# Side-chain replacements in a minibinder against a DUF3168 protein

The starting design was a helical minibinder of 63 residues, lying across the β-strands and an adjacent loop of its target, a DUF3168 domain-containing protein from Bacteroidota. All structures and binding outcomes were computational predictions, not experimental measurements.

Target sequence: MVIQHSTFNIQHSQIMIGKTITTILNSDASITADVADRIYPISSLAEGTPSIYYIIKFLQGNVKNGLGNAEWEITIMTMCNDYDSAWDLSFRIKEAFEMKLSQMVGTVKIVNVKDVTIEDEFEFNANETFGTLIKIRLKTNTLTA

Starting binder: MSEEEIKESAEKIQKAIDEGDDKKAFDIALKLSGGSKPRAIAIVMFLKFDGKSIIDDIASQMA

Binder helix 3 supplied most of the interface. Its Phe46 sat on a central, largely hydrophobic patch formed by target Ile42, Tyr53, Tyr54, Ile55, Thr75, Met77 and Leu133. Binder Ser36 and Arg39 hydrogen-bonded to the backbone of the target loop spanning Ile42 to Ala46, while helix 4 followed target Ile55 to Lys57.

Each step replaced binder residues in the parent sequence, meaning the best design up to that point.

## Step 1: p.Met45Phe

Binder Met45, in helix 3, touched target Met77, Phe122 and Phe124. Its replacement by phenylalanine was expected to leave affinity about the same, so the parent sequence stayed. The ring touched only target Phe122, suggesting that methionine's other contacts were dispensable.

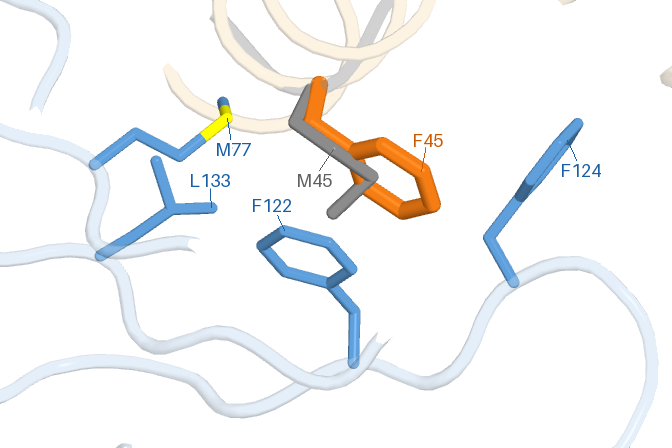
Binder p.Met45Phe, with the old side chain in gray, the new one in orange, and target Met77, Phe122, Phe124 and Leu133 in blue. Throughout, dashed lines are the polar contacts of just the one model drawn; the text counts only contacts that most of the models share.

## Step 2: p.Ser53Gly

In helix 4, binder Ser53 made a backbone hydrogen bond to target Lys57. Glycine was expected to neither help nor hurt and was not kept. The bond persisted, as a main-chain interaction can without a side chain, although binder Met45 lost contact with target Phe124.

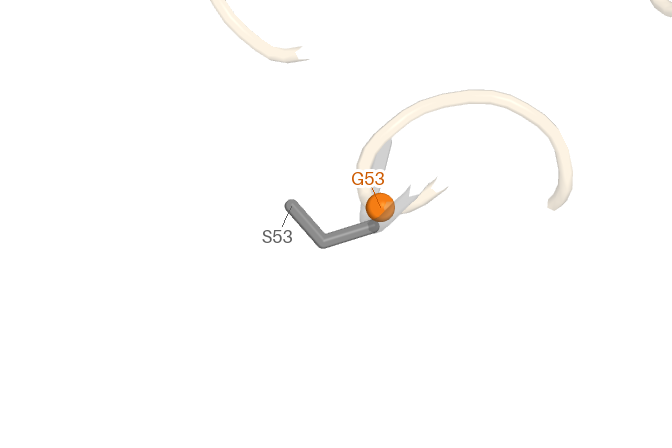
Binder p.Ser53Gly, with no target residue near enough to be shown.

## Step 3: p.Ser53Thr

The same serine, bonded through its backbone to target Lys57, became a β-branched threonine. No appreciable change in affinity was expected, and the parent sequence stood. The bond remained, and the added methyl group found no new partner.

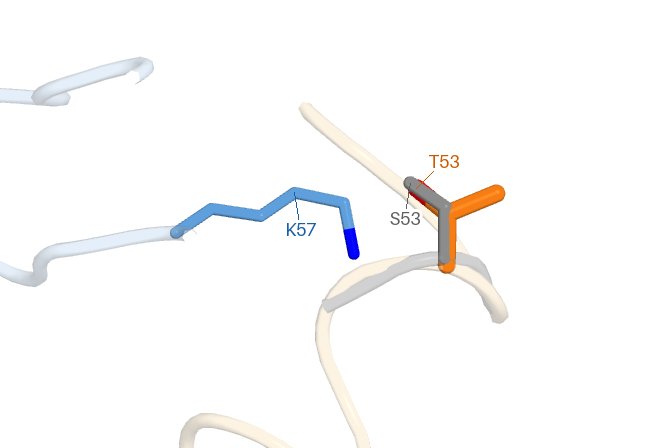
Binder p.Ser53Thr beside target Lys57.

## Step 4: p.Met45Ser, p.Phe46Leu and p.Asp57Glu

Binder Met45 lay against target Met77, Phe122 and Phe124, and binder Phe46 covered the central hydrophobic patch. In helix 4, Asp57 touched target Ile55 and formed a salt bridge with target Lys57. Together, the replacements were expected to reduce affinity greatly and were discarded.

Ser45 touched only target Glu121, Leu46 reached only target Ile42, Ile55 and Thr75, and Glu57 lost the salt bridge despite keeping the charge. Poorer coverage of the patch was a likely cause, although no replacement was tested separately.

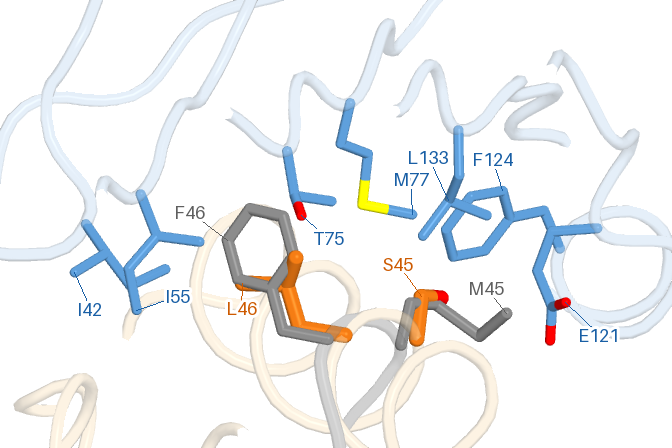
Binder p.Phe46Leu and p.Met45Ser with target Ile42, Ile55, Thr75, Met77, Glu121, Phe124 and Leu133.

## Step 5: p.Ser36Asn, p.Arg39Tyr and p.Gln61Leu

All three original binder residues hydrogen-bonded to the target backbone: loop residue Ser36 to target Ala46, Arg39 of helix 3 to target Ile42 and Ser43, and Gln61 of helix 4 to target Ile56. The combination was expected to hurt binding severely and was dropped.

Asn36 kept its bond and added contact with target Leu45. Tyr39 spread onto target Tyr53 but lost the bond to target Ser43, while Leu61 shifted to target Ile42 and Ile55 with no hydrogen bond. Binder Pro38 and Ala42 also lost packing. These losses may have outweighed a new salt bridge between binder Lys37 and target Glu128.

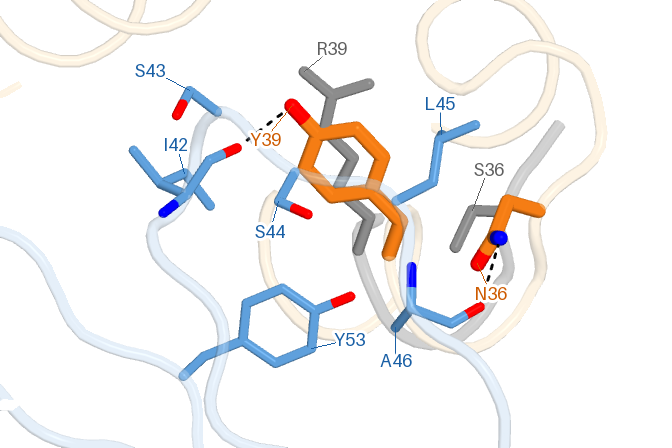
Binder p.Arg39Tyr and p.Ser36Asn with target Ile42 through Ala46 and Tyr53.

## Step 6: p.Gln61Arg

Binder Gln61 rested against target Gln14 and Ile56, bonding to the latter's backbone. Arginine was expected to reduce affinity sharply, so glutamine stayed. Arg61 touched target Gln14 and Ile42 but made no backbone bond, and binder Asp57 lost both its salt bridge and its contact with target Ile55. The glutamine amide probably helped hold helix 4 against the strand, which would also fit the result with leucine in step 5.

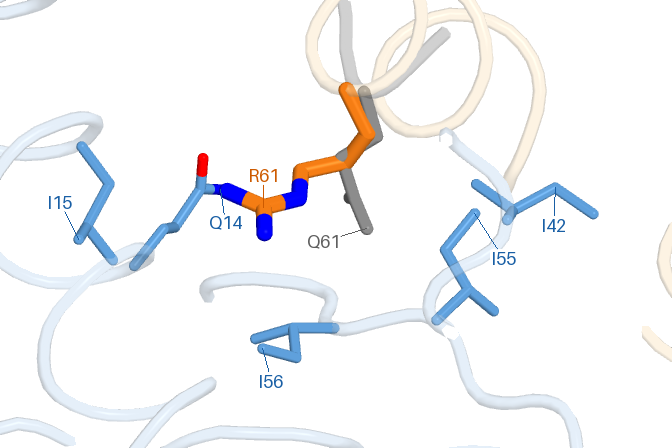
Binder p.Gln61Arg with target Gln14, Ile15, Ile42, Ile55 and Ile56.

## Step 7: p.Ile41Phe

Binder Ile41, in helix 3, contacted target Met79, Phe124 and Thr129. With phenylalanine, expected affinity was essentially unchanged, and the replacement was not retained. The ring kept those partners and added target Met77, while binder Met45 lost target Phe124. The extra bulk may simply have redistributed the packing.

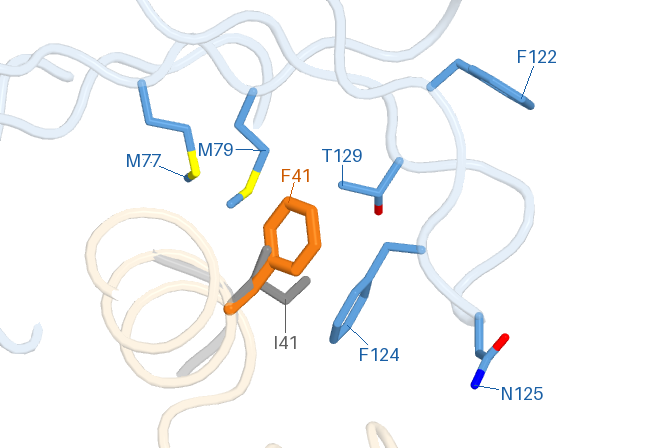
Binder p.Ile41Phe with target Met77, Met79, Phe122, Phe124, Asn125 and Thr129.

## Step 8: p.Asp50Trp

Binder Asp50, in helix 3, had a hydrogen bond to target Thr75 and a salt bridge to target Lys135, but lay near the like charge of target Glu73. Tryptophan was expected to hurt binding greatly and was rejected.

Trp50 still bonded to target Thr75 and leaned on target Glu73 and Lys135, without the salt bridge. Binder Phe46 lost target Tyr53, and binder Met45 and Asp57 also lost packing. A bulky ring at this polar site plausibly disturbed the neighboring interface.

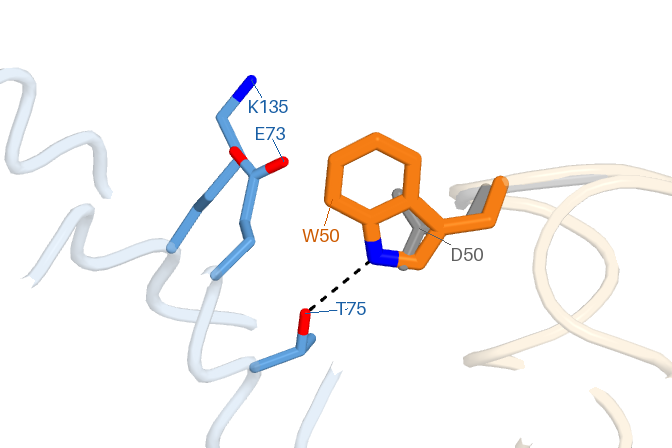
Binder p.Asp50Trp with target Glu73, Thr75 and Lys135.

## Step 9: p.Ile41Gln

Polar glutamine replaced the binder isoleucine that touched target Met79, Phe124 and Thr129. This was expected to make little difference to binding, and the parent sequence was kept. Gln41 contacted only target Met79. Taken with step 7, this suggested a position tolerant of both size and polarity.

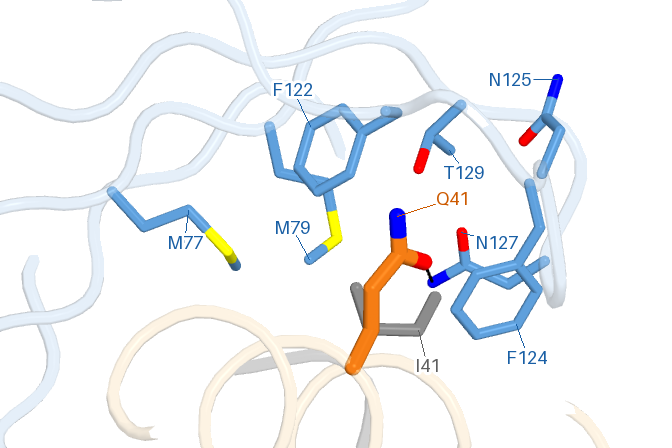
Binder p.Ile41Gln with nearby target residues, including Met79, Phe124 and Thr129.

## Step 10: p.Ser53Leu

Binder Ser53, whose only contact was its backbone bond to target Lys57, became leucine. Affinity was expected to hold steady, and serine remained. The bond survived, as it had with glycine and threonine, so the side chain apparently mattered little.

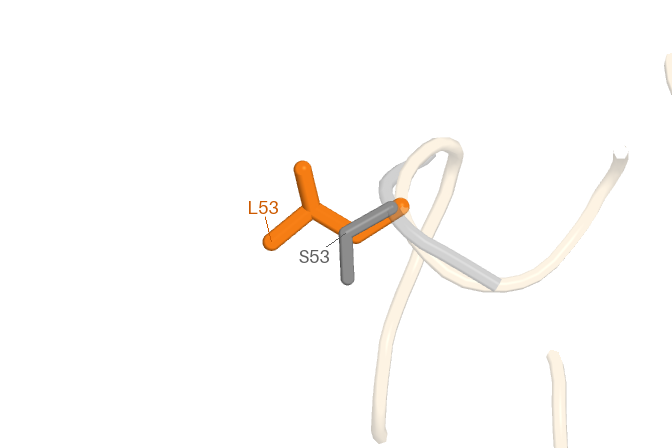
Binder p.Ser53Leu, with no target residue within drawing range.

## Step 11: p.Ser36Asn

In the loop before helix 3, binder Ser36 bonded to the backbone of target Ala46. Asparagine alone was expected to enhance affinity, and this variant became the parent sequence.

Asn36 preserved the bond and also lay against target Leu45. Binder Pro38 moved from target Tyr53 and Met79 to target Ala46, and binder Met45 lost target Phe124. The longer polar side chain probably fitted the target loop more closely. This also implicated binder Tyr39, Leu61 or the combination in the predicted loss of step 5.

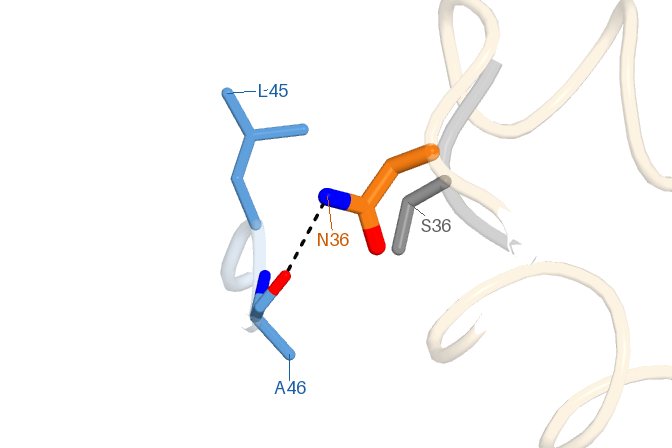
Binder p.Ser36Asn with target Leu45 and Ala46.

## Step 12: p.Asp50Asn

Binder Asp50, bonded to target Thr75 and Lys135 and close to target Glu73, became its neutral amide counterpart. The replacement was expected to have little effect on affinity and was set aside.

Asn50 hydrogen-bonded to both partners, so relief of repulsion may have balanced the lost salt bridge. Loss of charge alone thus seemed unlikely to explain the tryptophan result. Elsewhere, binder Asn36 switched its bond to the backbone of target Leu45.

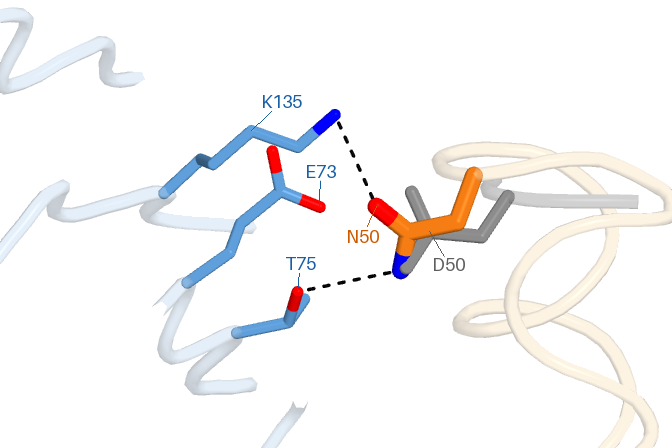
Binder p.Asp50Asn with target Glu73, Thr75 and Lys135.

## Step 13: p.Phe46Met, p.Ile54Met and p.Met62Leu

Binder Phe46 occupied the central patch. In helix 4, Ile54 touched target Ile55 and Lys57, and Met62 touched target Ile42. These replacements were expected to reduce affinity substantially, and none was kept.

Met46 reached only target Ile42, Ile55 and Met77. Met54 lost target Lys57, whereas Leu62 retained its partner. As in step 4, an aliphatic residue covered less of the patch than the aromatic ring had, a likely contributor that neither step isolated.

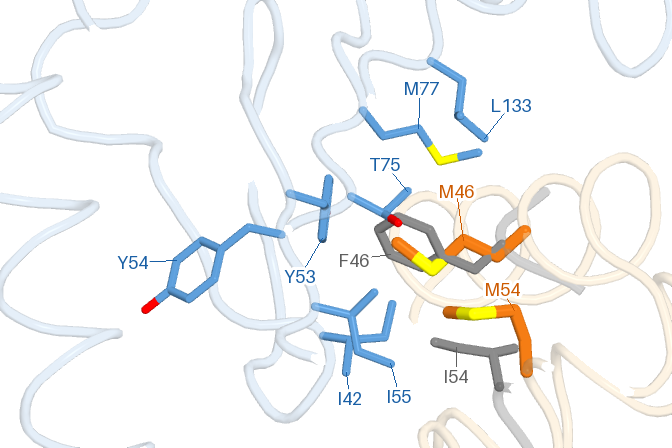
Binder p.Phe46Met and p.Ile54Met with target Ile42, Tyr53, Tyr54, Ile55, Thr75, Met77 and Leu133.

## Step 14: p.Phe26Tyr

Binder Phe26 reached from helix 2 to target Phe124. Tyrosine was expected to hurt binding, so phenylalanine stayed. Tyr26 kept the same contact, while binder Asn36 and Pro38 traded target Ala46 for other partners. The added hydroxyl may have been costly to bury, but the contacts offered no clear explanation.

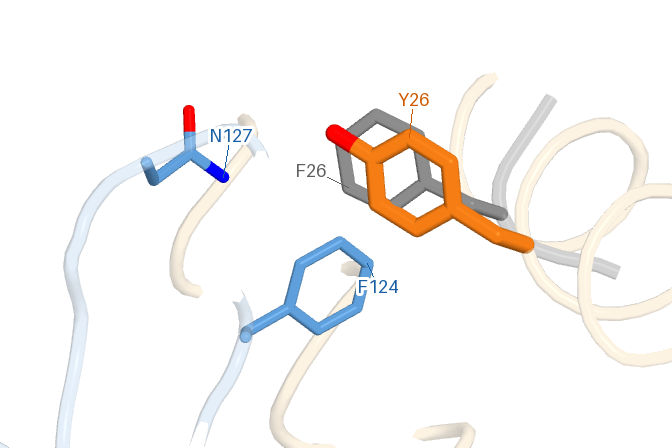
Binder p.Phe26Tyr with target Phe124 and Asn127.

## Step 15: p.Lys37Glu, p.Met45Glu and p.Asp50Asn

Along binder helix 3, Lys37 had no persistent target partner, Met45 touched target Met77 and Phe122, and Asp50 engaged target Thr75 and Lys135 near target Glu73. The set was expected to enhance affinity and was carried forward as the parent sequence.

Glu37 gained a hydrogen bond to target Asn125. Glu45 kept methionine's contacts and added target Leu133, despite approaching the negative charge of target Asp120. Asn50 bonded to target Thr75 and Lys135 without repelling Glu73. Binder Pro38, Arg39 and Ile41 also gained packing. Because Asn50 alone had changed little, the benefit probably required at least one of the glutamates, perhaps acting together with it.

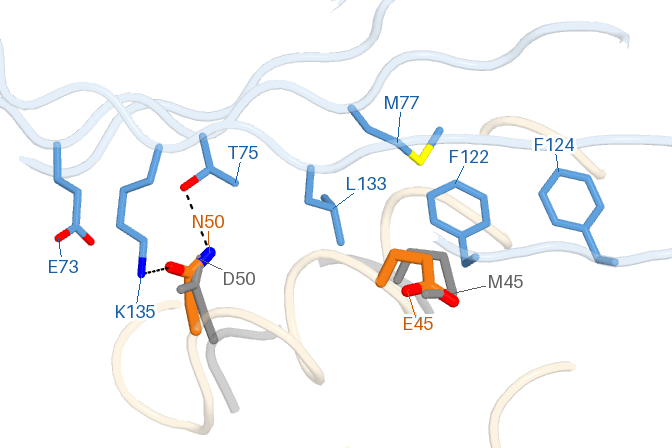
Binder p.Met45Glu and p.Asp50Asn with target Glu73, Thr75, Met77, Phe122, Phe124, Leu133 and Lys135.

## Step 16: p.Asn36Ser, p.Glu37Lys and p.Glu45Met

Three binder positions reverted to their starting residues. Asn36 had contacted target Leu45 and Ala46, Glu37 had bonded to target Asn125, and Glu45 had touched target Met77, Phe122 and Leu133. The reversal was expected to reduce affinity and was not adopted.

Ser36 lost target Leu45, and Lys37 found no lasting partner. Met45 kept the same packing partners without the charge repulsion, so positions 36 and 37 seemed the likelier sources of the loss.

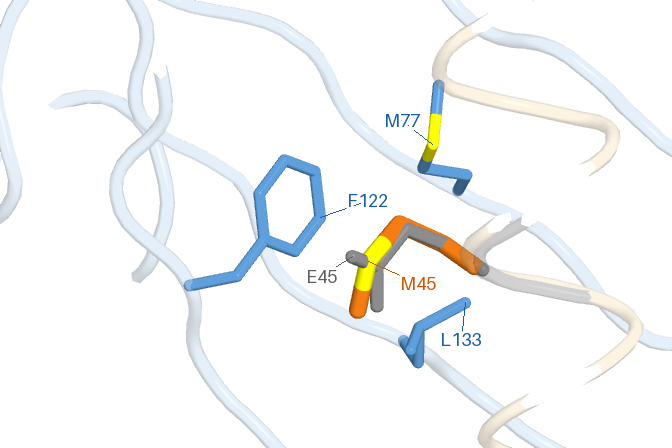
Binder p.Glu45Met with target Met77, Phe122 and Leu133.

## Step 17: p.Asn36Trp, p.Glu45Met and p.Ile58Trp

Binder Asn36 engaged target Leu45 and Ala46, and binder Glu45 lay on target Met77, Phe122 and Leu133. Ile58, in helix 4, touched target Ile55. The replacements were expected to hurt binding severely, leaving the parent sequence in place.

Trp36 moved onto target Glu47, Gly48, Thr49 and Tyr53 and gave up the backbone bond. Met45 exchanged target Met77 for Glu121, and Trp58 added target Ile42. Binder Glu37 lost its hydrogen bond, and binder Arg39 shifted its bonding along the target loop. The large rings may have displaced these polar interactions, though their separate effects were unresolved.

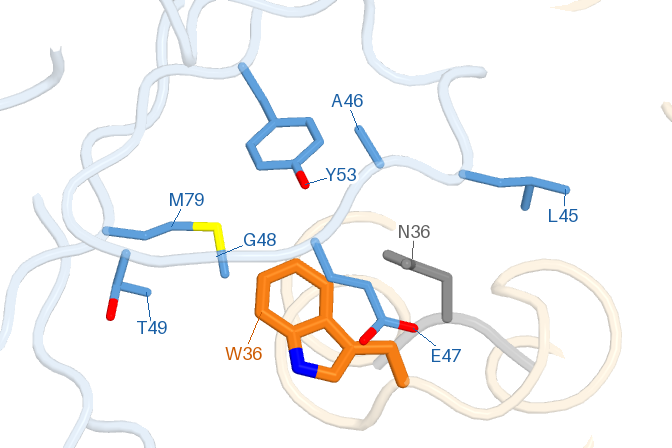
Binder p.Asn36Trp with target Leu45 through Thr49, Tyr53 and Met79.

## The resulting design

The best design came from step 15 and carried p.Ser36Asn, p.Lys37Glu, p.Met45Glu and p.Asp50Asn. Together these were expected to enhance affinity greatly over the start, and the interface was modeled with confidence.

Final binder: MSEEEIKESAEKIQKAIDEGDDKKAFDIALKLSGGNEPRAIAIVEFLKFNGKSIIDDIASQMA

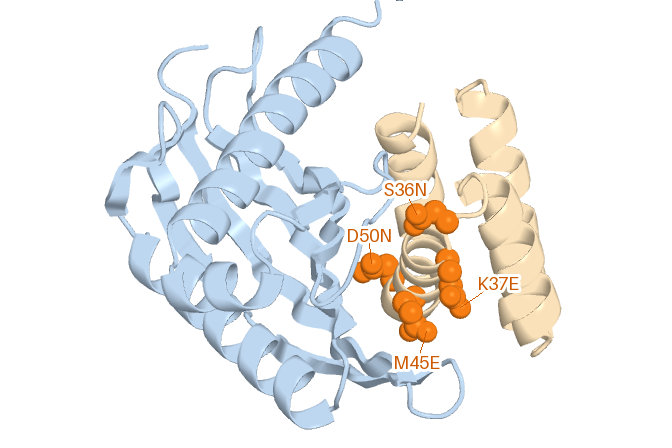
The final complex, with the target in pale blue, the binder in pale orange and the side chains that differ from the start as orange spheres.

## What the predictions favored

At the center, the predictions favored phenylalanine at binder position 46, covering the hydrophobic surface around target Ile55 and Met77. Around it, they favored side chains able to hydrogen-bond to the target backbone: Asn36 and Arg39 at the target loop, and Gln61 at target Ile56. Single replacements supported Asn36 and Gln61, whereas the evidence for Phe46 and Arg39 came from combinations.

Binder position 50 suited a small polar residue facing target Thr75 and Lys135, and position 26 suited phenylalanine over tyrosine. Glu37 and Glu45 were favored as a set with Asn50. Positions 41 and 53 tolerated every replacement tried, without predicted gain.

The changes to avoid were tryptophan at binder position 50, arginine at 61, and combinations that removed the ring at 46, replaced both Arg39 and Gln61, or put tryptophans at 36 and 58. Overall, the models favored an aromatic center surrounded by well-placed hydrogen bonds over simply adding hydrophobic bulk.